# Mutating a minibinder against a DUF1893 domain-containing protein

The target was a DUF1893 domain-containing protein from Chloroflexota.

Target sequence: MFKLFLDSDDTLRIYQDEILLFSSEKDRLLPLMQYIADCGPGRQPVTIFDKVMGNAAALLAVKANCQEVYSPLGSELAIKTLEKHGIEYHLTEIVPYIQRPDGKGMCPMEKLSLDKTPEEFYKEMKSRIEANK

Starting binder sequence: MTAYEREVERAFRTFKALNDPALRAELRRAILAAERSPDGVREAKRVVRDAMGKAPPRLIMIYFYLLDIVDRAQ

Backbone model:
């Protein structure tokens, strides 16, 4: 399943018992926010494939009732969150934090996620999405 | 020079980690051409996604940014 995800244009896939529940080609956190708002969390845990597993995505994975994540790129910040919440992870490359594309510091969403619980981060993101029409 | 062309040029000046001259030239040409037609947008996305799939994962955010630029070509 991970190789199929990597070879696809999808940035996010969510499975429950090997059944594909959700997929998106859109980047950033909006697809995962959409899933949580529309579909989840469910009672049964899910497996998440995401093209970038930063701390922001990790906090939302907790909110989505995730038990396991797969990503080509993860951050040490994300790993701390995943381990704190008992989520197994399989990350091809690990970096200290997700960088801005210009390499000049931490990605804004990675920075926004610091020192927040999953619920606090989810509420903050919901508020920002609603304010930004 | 159009606003789109300025944005593309700025992006390539910023993204030093894309340091393979042949790859940079291919990406730049395809992305600039996206402004000319819907077929250009589709081709630019294909070229960027193909490059992203071959790149080290740590560069993936750069490629996502390039895809965002292509989405604004039309």
């Amino acid at each position: 399943m991970f190789k199929l995800f990597l070879d696809s244009d999808d940035t996010l896939r969510i499975y429950q018992d090997e059944i594909l529940l959700f997929s998106s080609e859109k980047d950033r956190l909006l697809p995962l926010m959409q899933y949580i708002a529309d579909c989840g969390p469910g009672r049964q845990p899910v497996t998440i494939f995401d093209k970038v597993m930063g701390n922001a995505a990790a906090l939302l994975a907790v909110k989505a009732n995730c038990q396991e994540v797969y990503s080509p790129l993860g951050s040490e910040l994300a790993i701390k969150t995943l381990e704190k919440h008992g989520i197994e992870y399989h990350l091809t490359e690990i970096v200290p934090y997700i960088q801005r594309p210009d390499g000049k510091g931490m990605c804004p969403m990675e920075k926004l996620s610091l020192d927040k619980t999953p619920e606090e981060f989810y509420k903050e993101m919901k508020s920002r999405i609603e304010a930004n029409k | 020079m159009t606003a789109y062309e300025r944005e593309v040029e700025r992006a390539f000046r910023t993204f030093k980690a894309l340091n393979d001259p042949a790859l940079r030239a291919e990406l730049r040409r395809a992305i600039l051409a996206a402004e000319r037609s819907p077929d250009g947008v589709r081709e630019a996305k294909r070229v960027v996604r193909d490059a992203m799939g071959k790149a080290p994962p740590r560069l993936i955010m750069i490629y996502f940014y390039l895809l965002d630029i292509v989405d604004r070509a039309q």

All structures, and all gains, losses or ties in binding, were computed rather than measured.

## 1. I to V at position 60

The starting binder served as the first reference. Its I60, in helix 4, packed against the target's V52 and was shortened to valine. This mutation was predicted to weaken binding greatly, and the mutant could not be placed reliably on the target. Valine is only one carbon smaller, which suggests that the position needed enough reach to meet the target. I60 was kept.

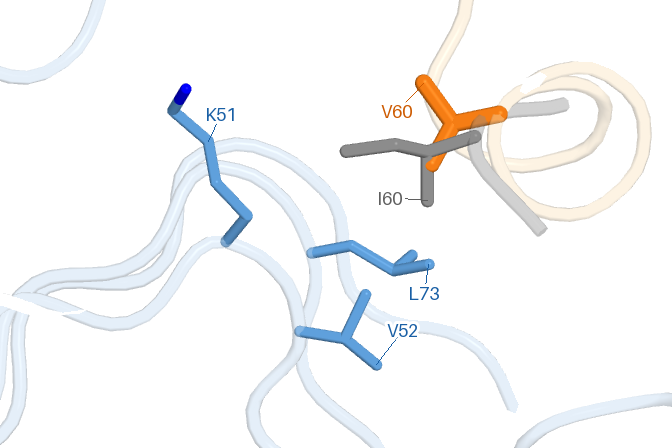
I to V at position 60, overlaid on the reference pose, with the old side chain in gray, the new one in orange, and target K51, V52 and L73 in blue. Here and below, any dashes link polar atoms that lie close in one sampled model; the discussion ignores those that don't recur across predictions.

## 2. D to Y at position 68

The binder's D68, in helix 4, formed a salt bridge with target R28 while lying near the like-charged target D27. With tyrosine there, the mutant was expected to be a weaker binder, and it was set aside. Its position on the target was uncertain, but losing the salt bridge probably cost more than was gained by easing the repulsion.

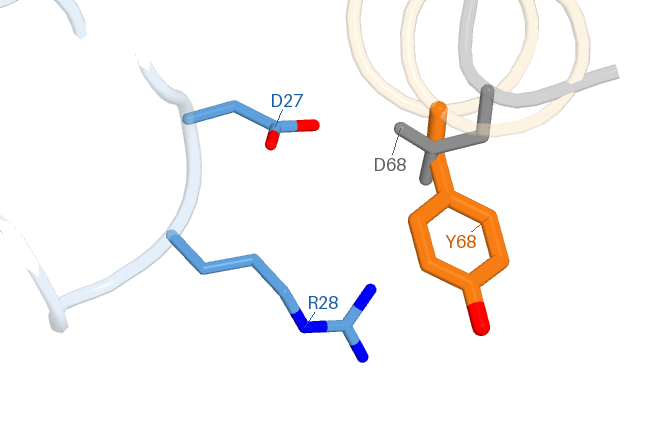
D to Y at position 68, with target D27 and R28.

## 3. I to Y at position 62

Tyrosine replaced I62, a helix 4 residue that rested on target P101. Predicted binding was about the same, so the reference stood. Y62 only grazed P101, and the binder's T14 lost its packing against target D102. Neither contact appeared to contribute much.

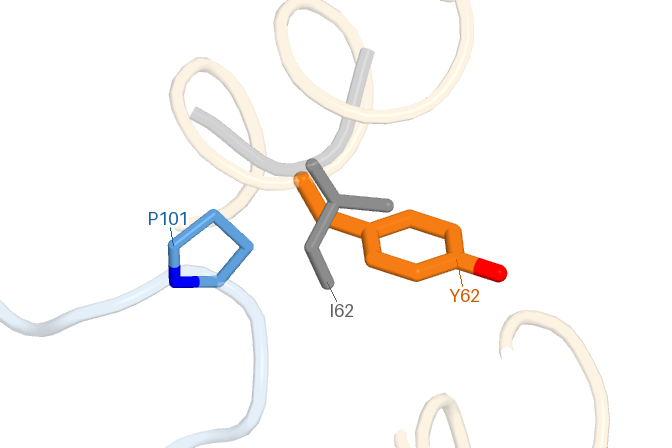
I to Y at position 62, with target P101.

## 4. F to K at position 64

F64, in helix 4 of the binder, lay against target T11, D27 and K51. Changing it to lysine was expected to hurt badly, and no dependable complex emerged. Although lysine might have paired with D27, a flexible charged chain was probably a poor substitute for the broad face of a ring. F64 stayed.

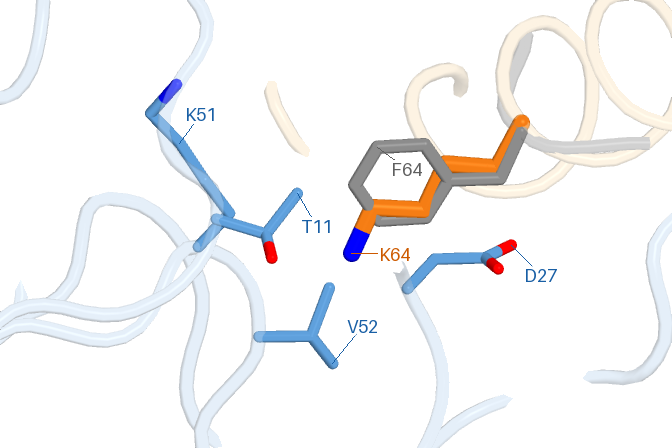
F to K at position 64, overlaid on the reference pose, with target T11, D27, K51 and V52.

## 5. T to E at position 14

In helix 1, the binder's T14 packed against target D102 and was changed to glutamate. The mutation was predicted to strengthen binding greatly, and this mutant became the reference. E14 placed a negative charge near that of D102, normally an unfavorable arrangement, so the contacts did not explain the gain.

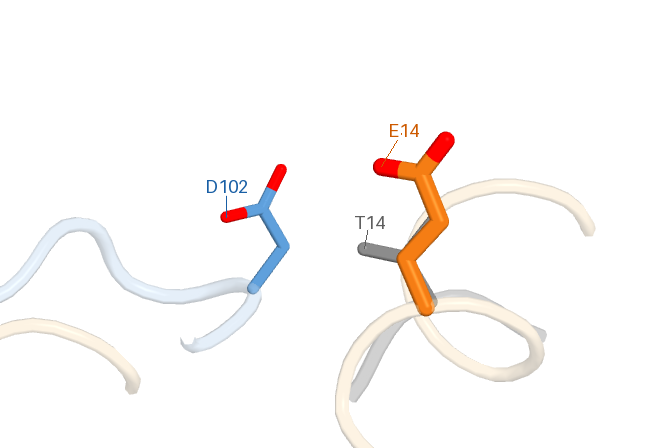
T to E at position 14, with target D102.

## 6. I to Y at position 60 and Y to E at position 65

Two mutations were made together in helix 4. In the reference, I60 touched target V52 and P72, and Y65 touched target P101. The double mutant was expected to be a stronger binder, and both mutations were carried forward.

Y60 packed against target K51 and P72, while E65 kept the P101 contact and added a salt bridge to target R28. Elsewhere, binder P57 traded target E93 for L73, binder F15 lost contact with target D102, and binder R49 lost its salt bridge to target D9. The larger ring and the new charge pair were both plausible sources of the gain, but neither was tested alone.

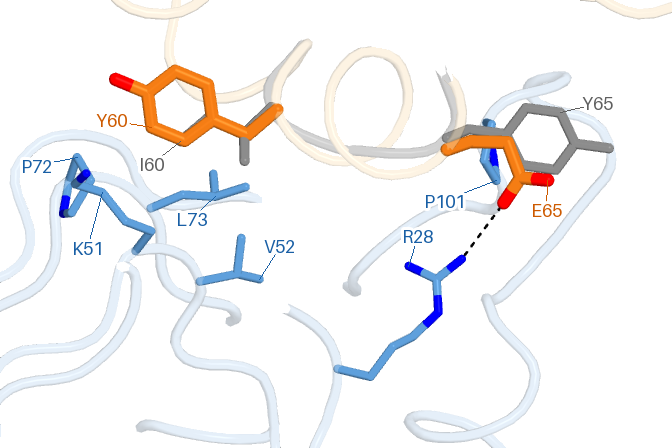
I to Y at position 60 and Y to E at position 65, with target R28, K51, V52, P72, L73 and P101.

## 7. P to R at position 57

Arginine was substituted for P57, which sat early in helix 4 against target P72 and L73. A far weaker binder was predicted, with no well-defined placement on the target, and proline was retained. Its compact nonpolar ring probably suited these two hydrophobic residues better than a long charged side chain did.

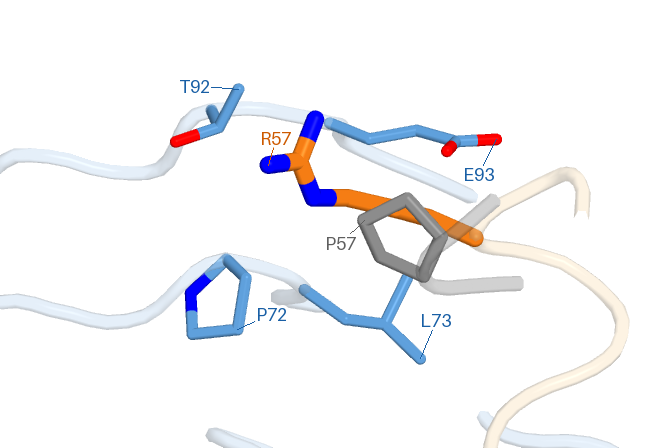
P to R at position 57, with target P72, L73, T92 and E93.

## 8. F to H at position 15 and R to G at position 58

The binder's F15, in a loop, packed against target P101. Its R58, in helix 4, lay against target E93 and made a backbone hydrogen bond to it. Replacing them with histidine and glycine, respectively, was predicted to weaken binding sharply, and neither mutation was kept.

No reliable bound structure was obtained. Histidine is more polar than phenylalanine, while glycine removes a side chain and tends to loosen a helix, so either or both could have been responsible.

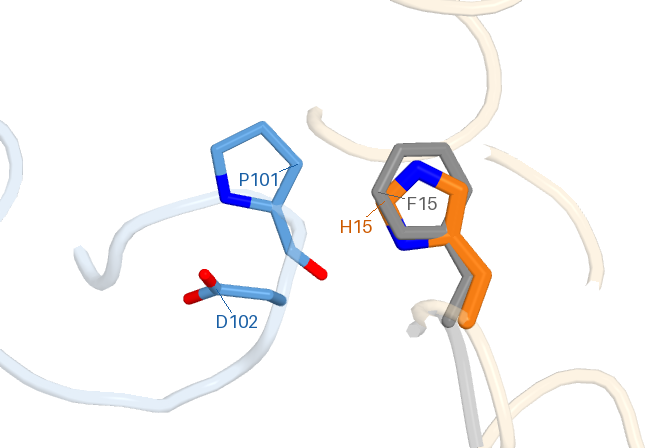
F to H at position 15, with target P101 and D102.

## 9. P to D at position 57 and R to N at position 58

This mutant altered two neighbors in helix 4: P57, which touched target P72 and L73, and R58, which engaged target E93. The pair was expected to hurt severely and was dropped. The binding geometry was left uncertain. Lost nonpolar packing and a more negative surface near E93 were likely causes, though the two mutations could not be judged separately.

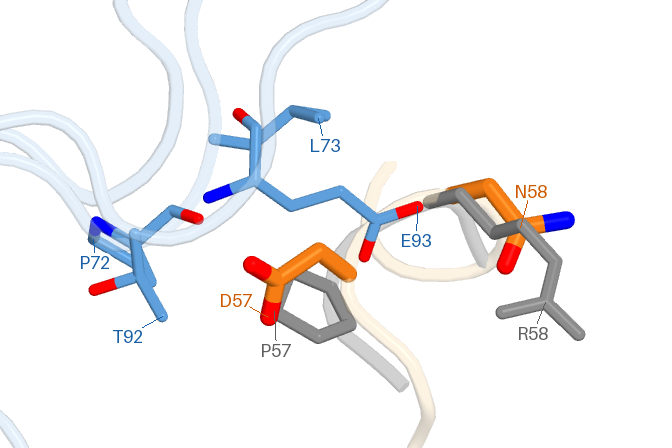
P to D at position 57 and R to N at position 58, overlaid on the reference pose, with target P72, L73, T92 and E93.

## 10. I to L at position 62

The binder's I62, still resting on target P101, was exchanged for its isomer leucine. This was predicted to leave binding essentially unchanged, and I62 remained. L62 made only glancing contact with P101, while binder F15 regained contact with target D102. As with tyrosine earlier, close packing from position 62 seemed dispensable.

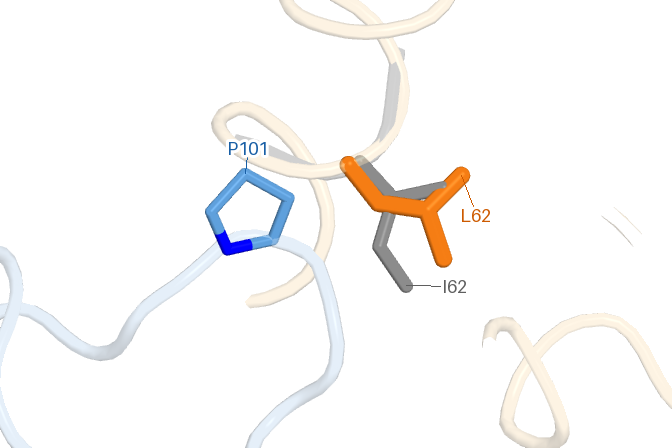
I to L at position 62, with target P101.

## 11. M to Y at position 61

M61, in helix 4, packed against the target's hydrophobic V52 and I98. Tyrosine in its place was expected to make a much weaker binder, so methionine stayed. The mutant had no trustworthy position on the target. Methionine can bend to fit a nonpolar surface, whereas a rigid ring tipped with a hydroxyl may have been too bulky or too polar.

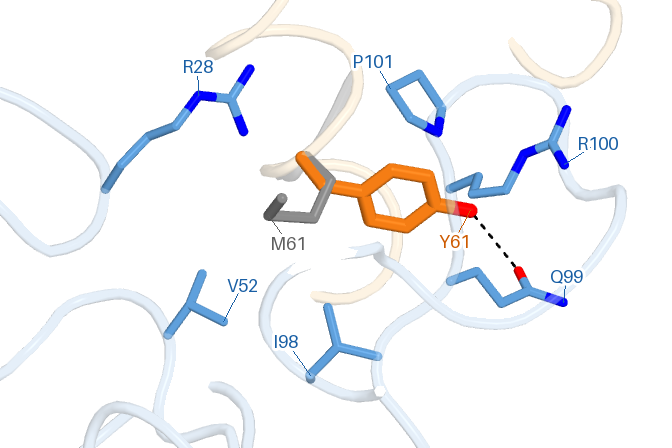
M to Y at position 61, with target R28, V52, I98, Q99, R100 and P101.

## 12. F to Q at position 64

Glutamine replaced the binder's F64, which in this reference touched target T11, D27, K51 and V52. The mutation was predicted to weaken binding and was not adopted. Q64 kept only the D27 contact, although binder P57 again reached target E93. The loss probably reflected surface that the ring had covered and glutamine could not.

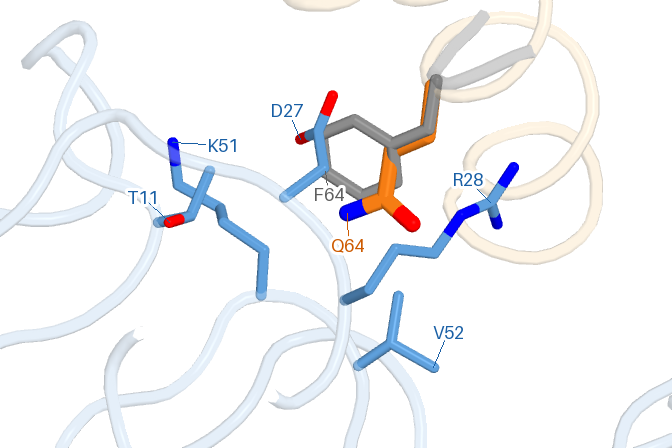
F to Q at position 64, with target T11, D27, R28, K51 and V52.

## 13. L to I at position 27

The binder's L27, in helix 2, had no consistent contact with the target. Isoleucine there was expected neither to help nor to hurt, and the reference was unchanged. I27 likewise found no lasting partner on the target, as would be anticipated for a conservative exchange outside the interface.

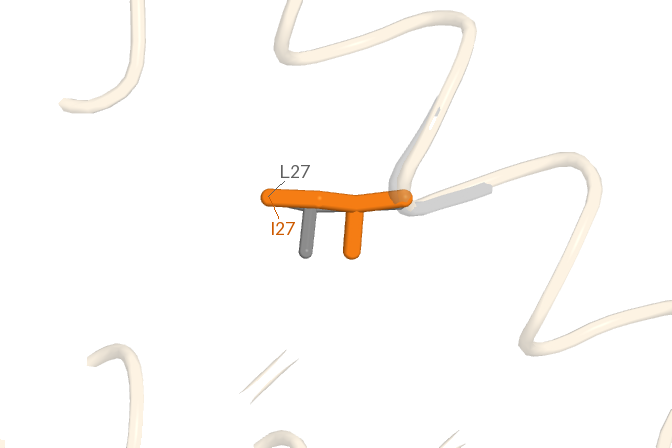
L to I at position 27, with no target residue near enough to be drawn.

## 14. F to E at position 15

The binder's loop residue F15, which lay on target P101, was changed to glutamate. Predicted binding weakened greatly, and F15 was retained. E15 scarcely reached P101, binder E14 no longer lay near target D102, and the salt bridge from binder E65 to target R28 disappeared. Aromatic rings pack well on proline, and this one may also have held neighboring contacts in place.

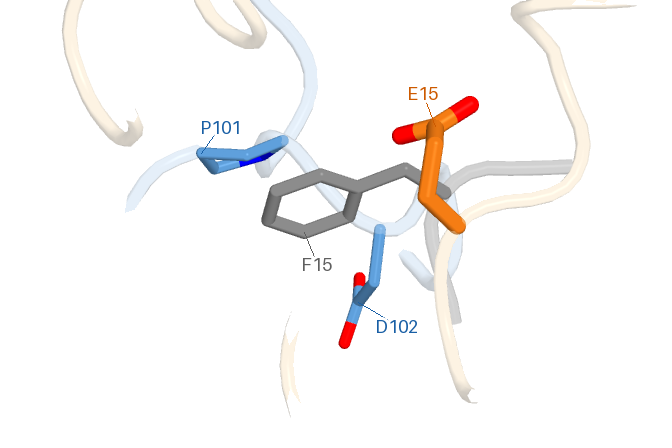
F to E at position 15, with target P101 and D102.

## 15. E to N at position 14

Asparagine replaced E14, the helix 1 residue whose charge lay close to target D102. The mutant was expected to bind about as well as the reference, which kept E14. N14 only brushed D102. A negative charge was therefore apparently unnecessary here, and the earlier gain may have owed more to removing threonine than to adding glutamate.

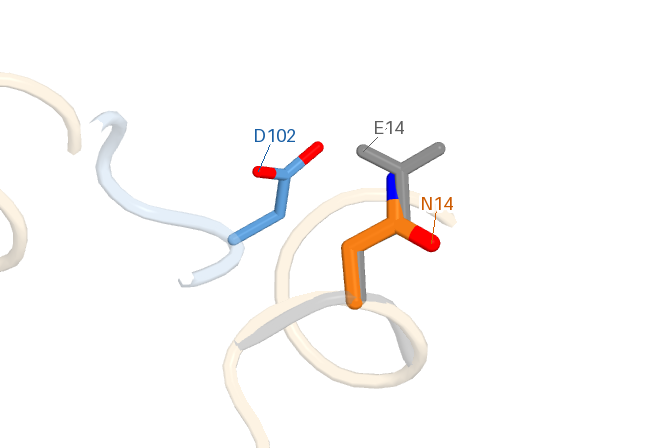
E to N at position 14, with target D102.

## 16. F to D at position 64

Aspartate was introduced in place of the binder's F64, the ring that spanned target T11, D27, K51 and V52. This was predicted to weaken binding drastically, and the mutant was discarded. No convincing complex was found. Aspartate offers little packing surface and would bring a negative charge toward D27, which may explain why it fared worse than neutral glutamine.

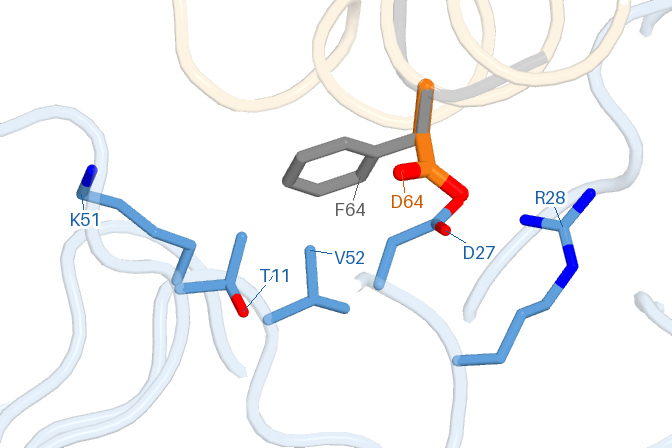
F to D at position 64, overlaid on the reference pose, with target T11, D27, R28, K51 and V52.

## 17. G to K at position 53

G53, in helix 3 of the binder, made no persistent contact with the target and was changed to lysine. The mutation was expected to help, and the mutant became the reference. K53 packed against target D7 and S8, hydrogen-bonded to the backbone of D7, and formed a salt bridge with target D9. Its length and positive charge probably extended the interface onto this acidic stretch, and replacing glycine may also have steadied the helix.

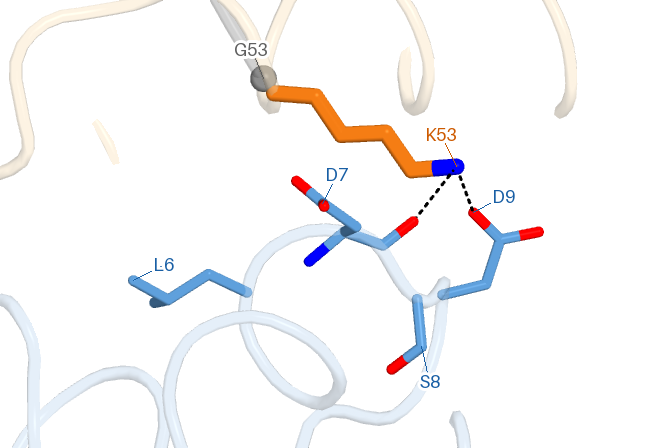
G to K at position 53, with target L6, D7, S8 and D9.

## 18. R to E at position 49

Also in helix 3, R49 packed against target D9 and formed a salt bridge with target E25. Reversing its charge with glutamate was predicted to weaken binding, so R49 was kept. E49 still touched D9 but now lay near the negative charges of both D9 and E25, which probably turned attraction into repulsion.

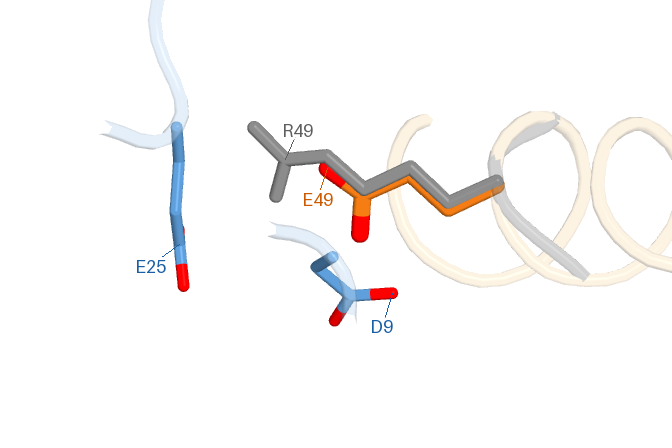
R to E at position 49, with target D9 and E25.

## The best design and what the target favors

Mutant 17 ranked best overall and was expected to be a far stronger binder than the starting design, with a confidently modelled interface. It carried T to E at position 14, G to K at position 53, I to Y at position 60, and Y to E at position 65.

Final binder sequence: MTAYEREVERAFREFKALNDPALRAELRRAILAAERSPDGVREAKRVVRDAMKKAPPRLYMIYFELLDIVDRAQ

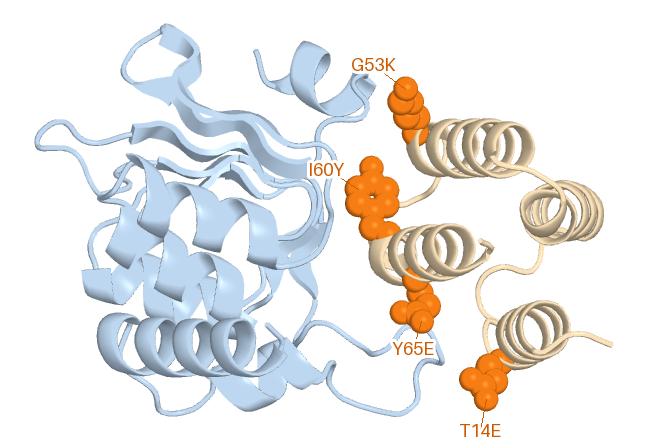
The whole final complex, with the target in pale blue, the binder in pale orange, and side chains that differ from the start as orange spheres.

The predictions favored an interface built on nonpolar packing from helix 4. Compact P57 met target P72 and L73, flexible M61 met target V52 and I98, and aromatic F64 spanned target T11, D27, K51 and V52. Position 60 appeared to need more bulk than valine, with tyrosine lying against target K51, V52 and P72 in the final model. Outside this helix, phenylalanine was preferred at position 15, against target P101.

Around that core, the predictions mostly favored complementary charges. The binder's R49 and K53 faced the acidic patch of target D7, D9 and E25, while its R58 paired with target E93, and its E65 and D68 with target R28. The evidence for R58, Y60 and E65 came only from double mutants. Position 14 did better with glutamate than threonine and accepted asparagine equally well, and positions 27 and 62 tolerated the substitutions tried.

The changes to avoid, by these predictions, were charged residues at positions 15, 57 and 64, glutamine at 64, valine at 60, tyrosine at 61 or 68, and a negative charge at 49.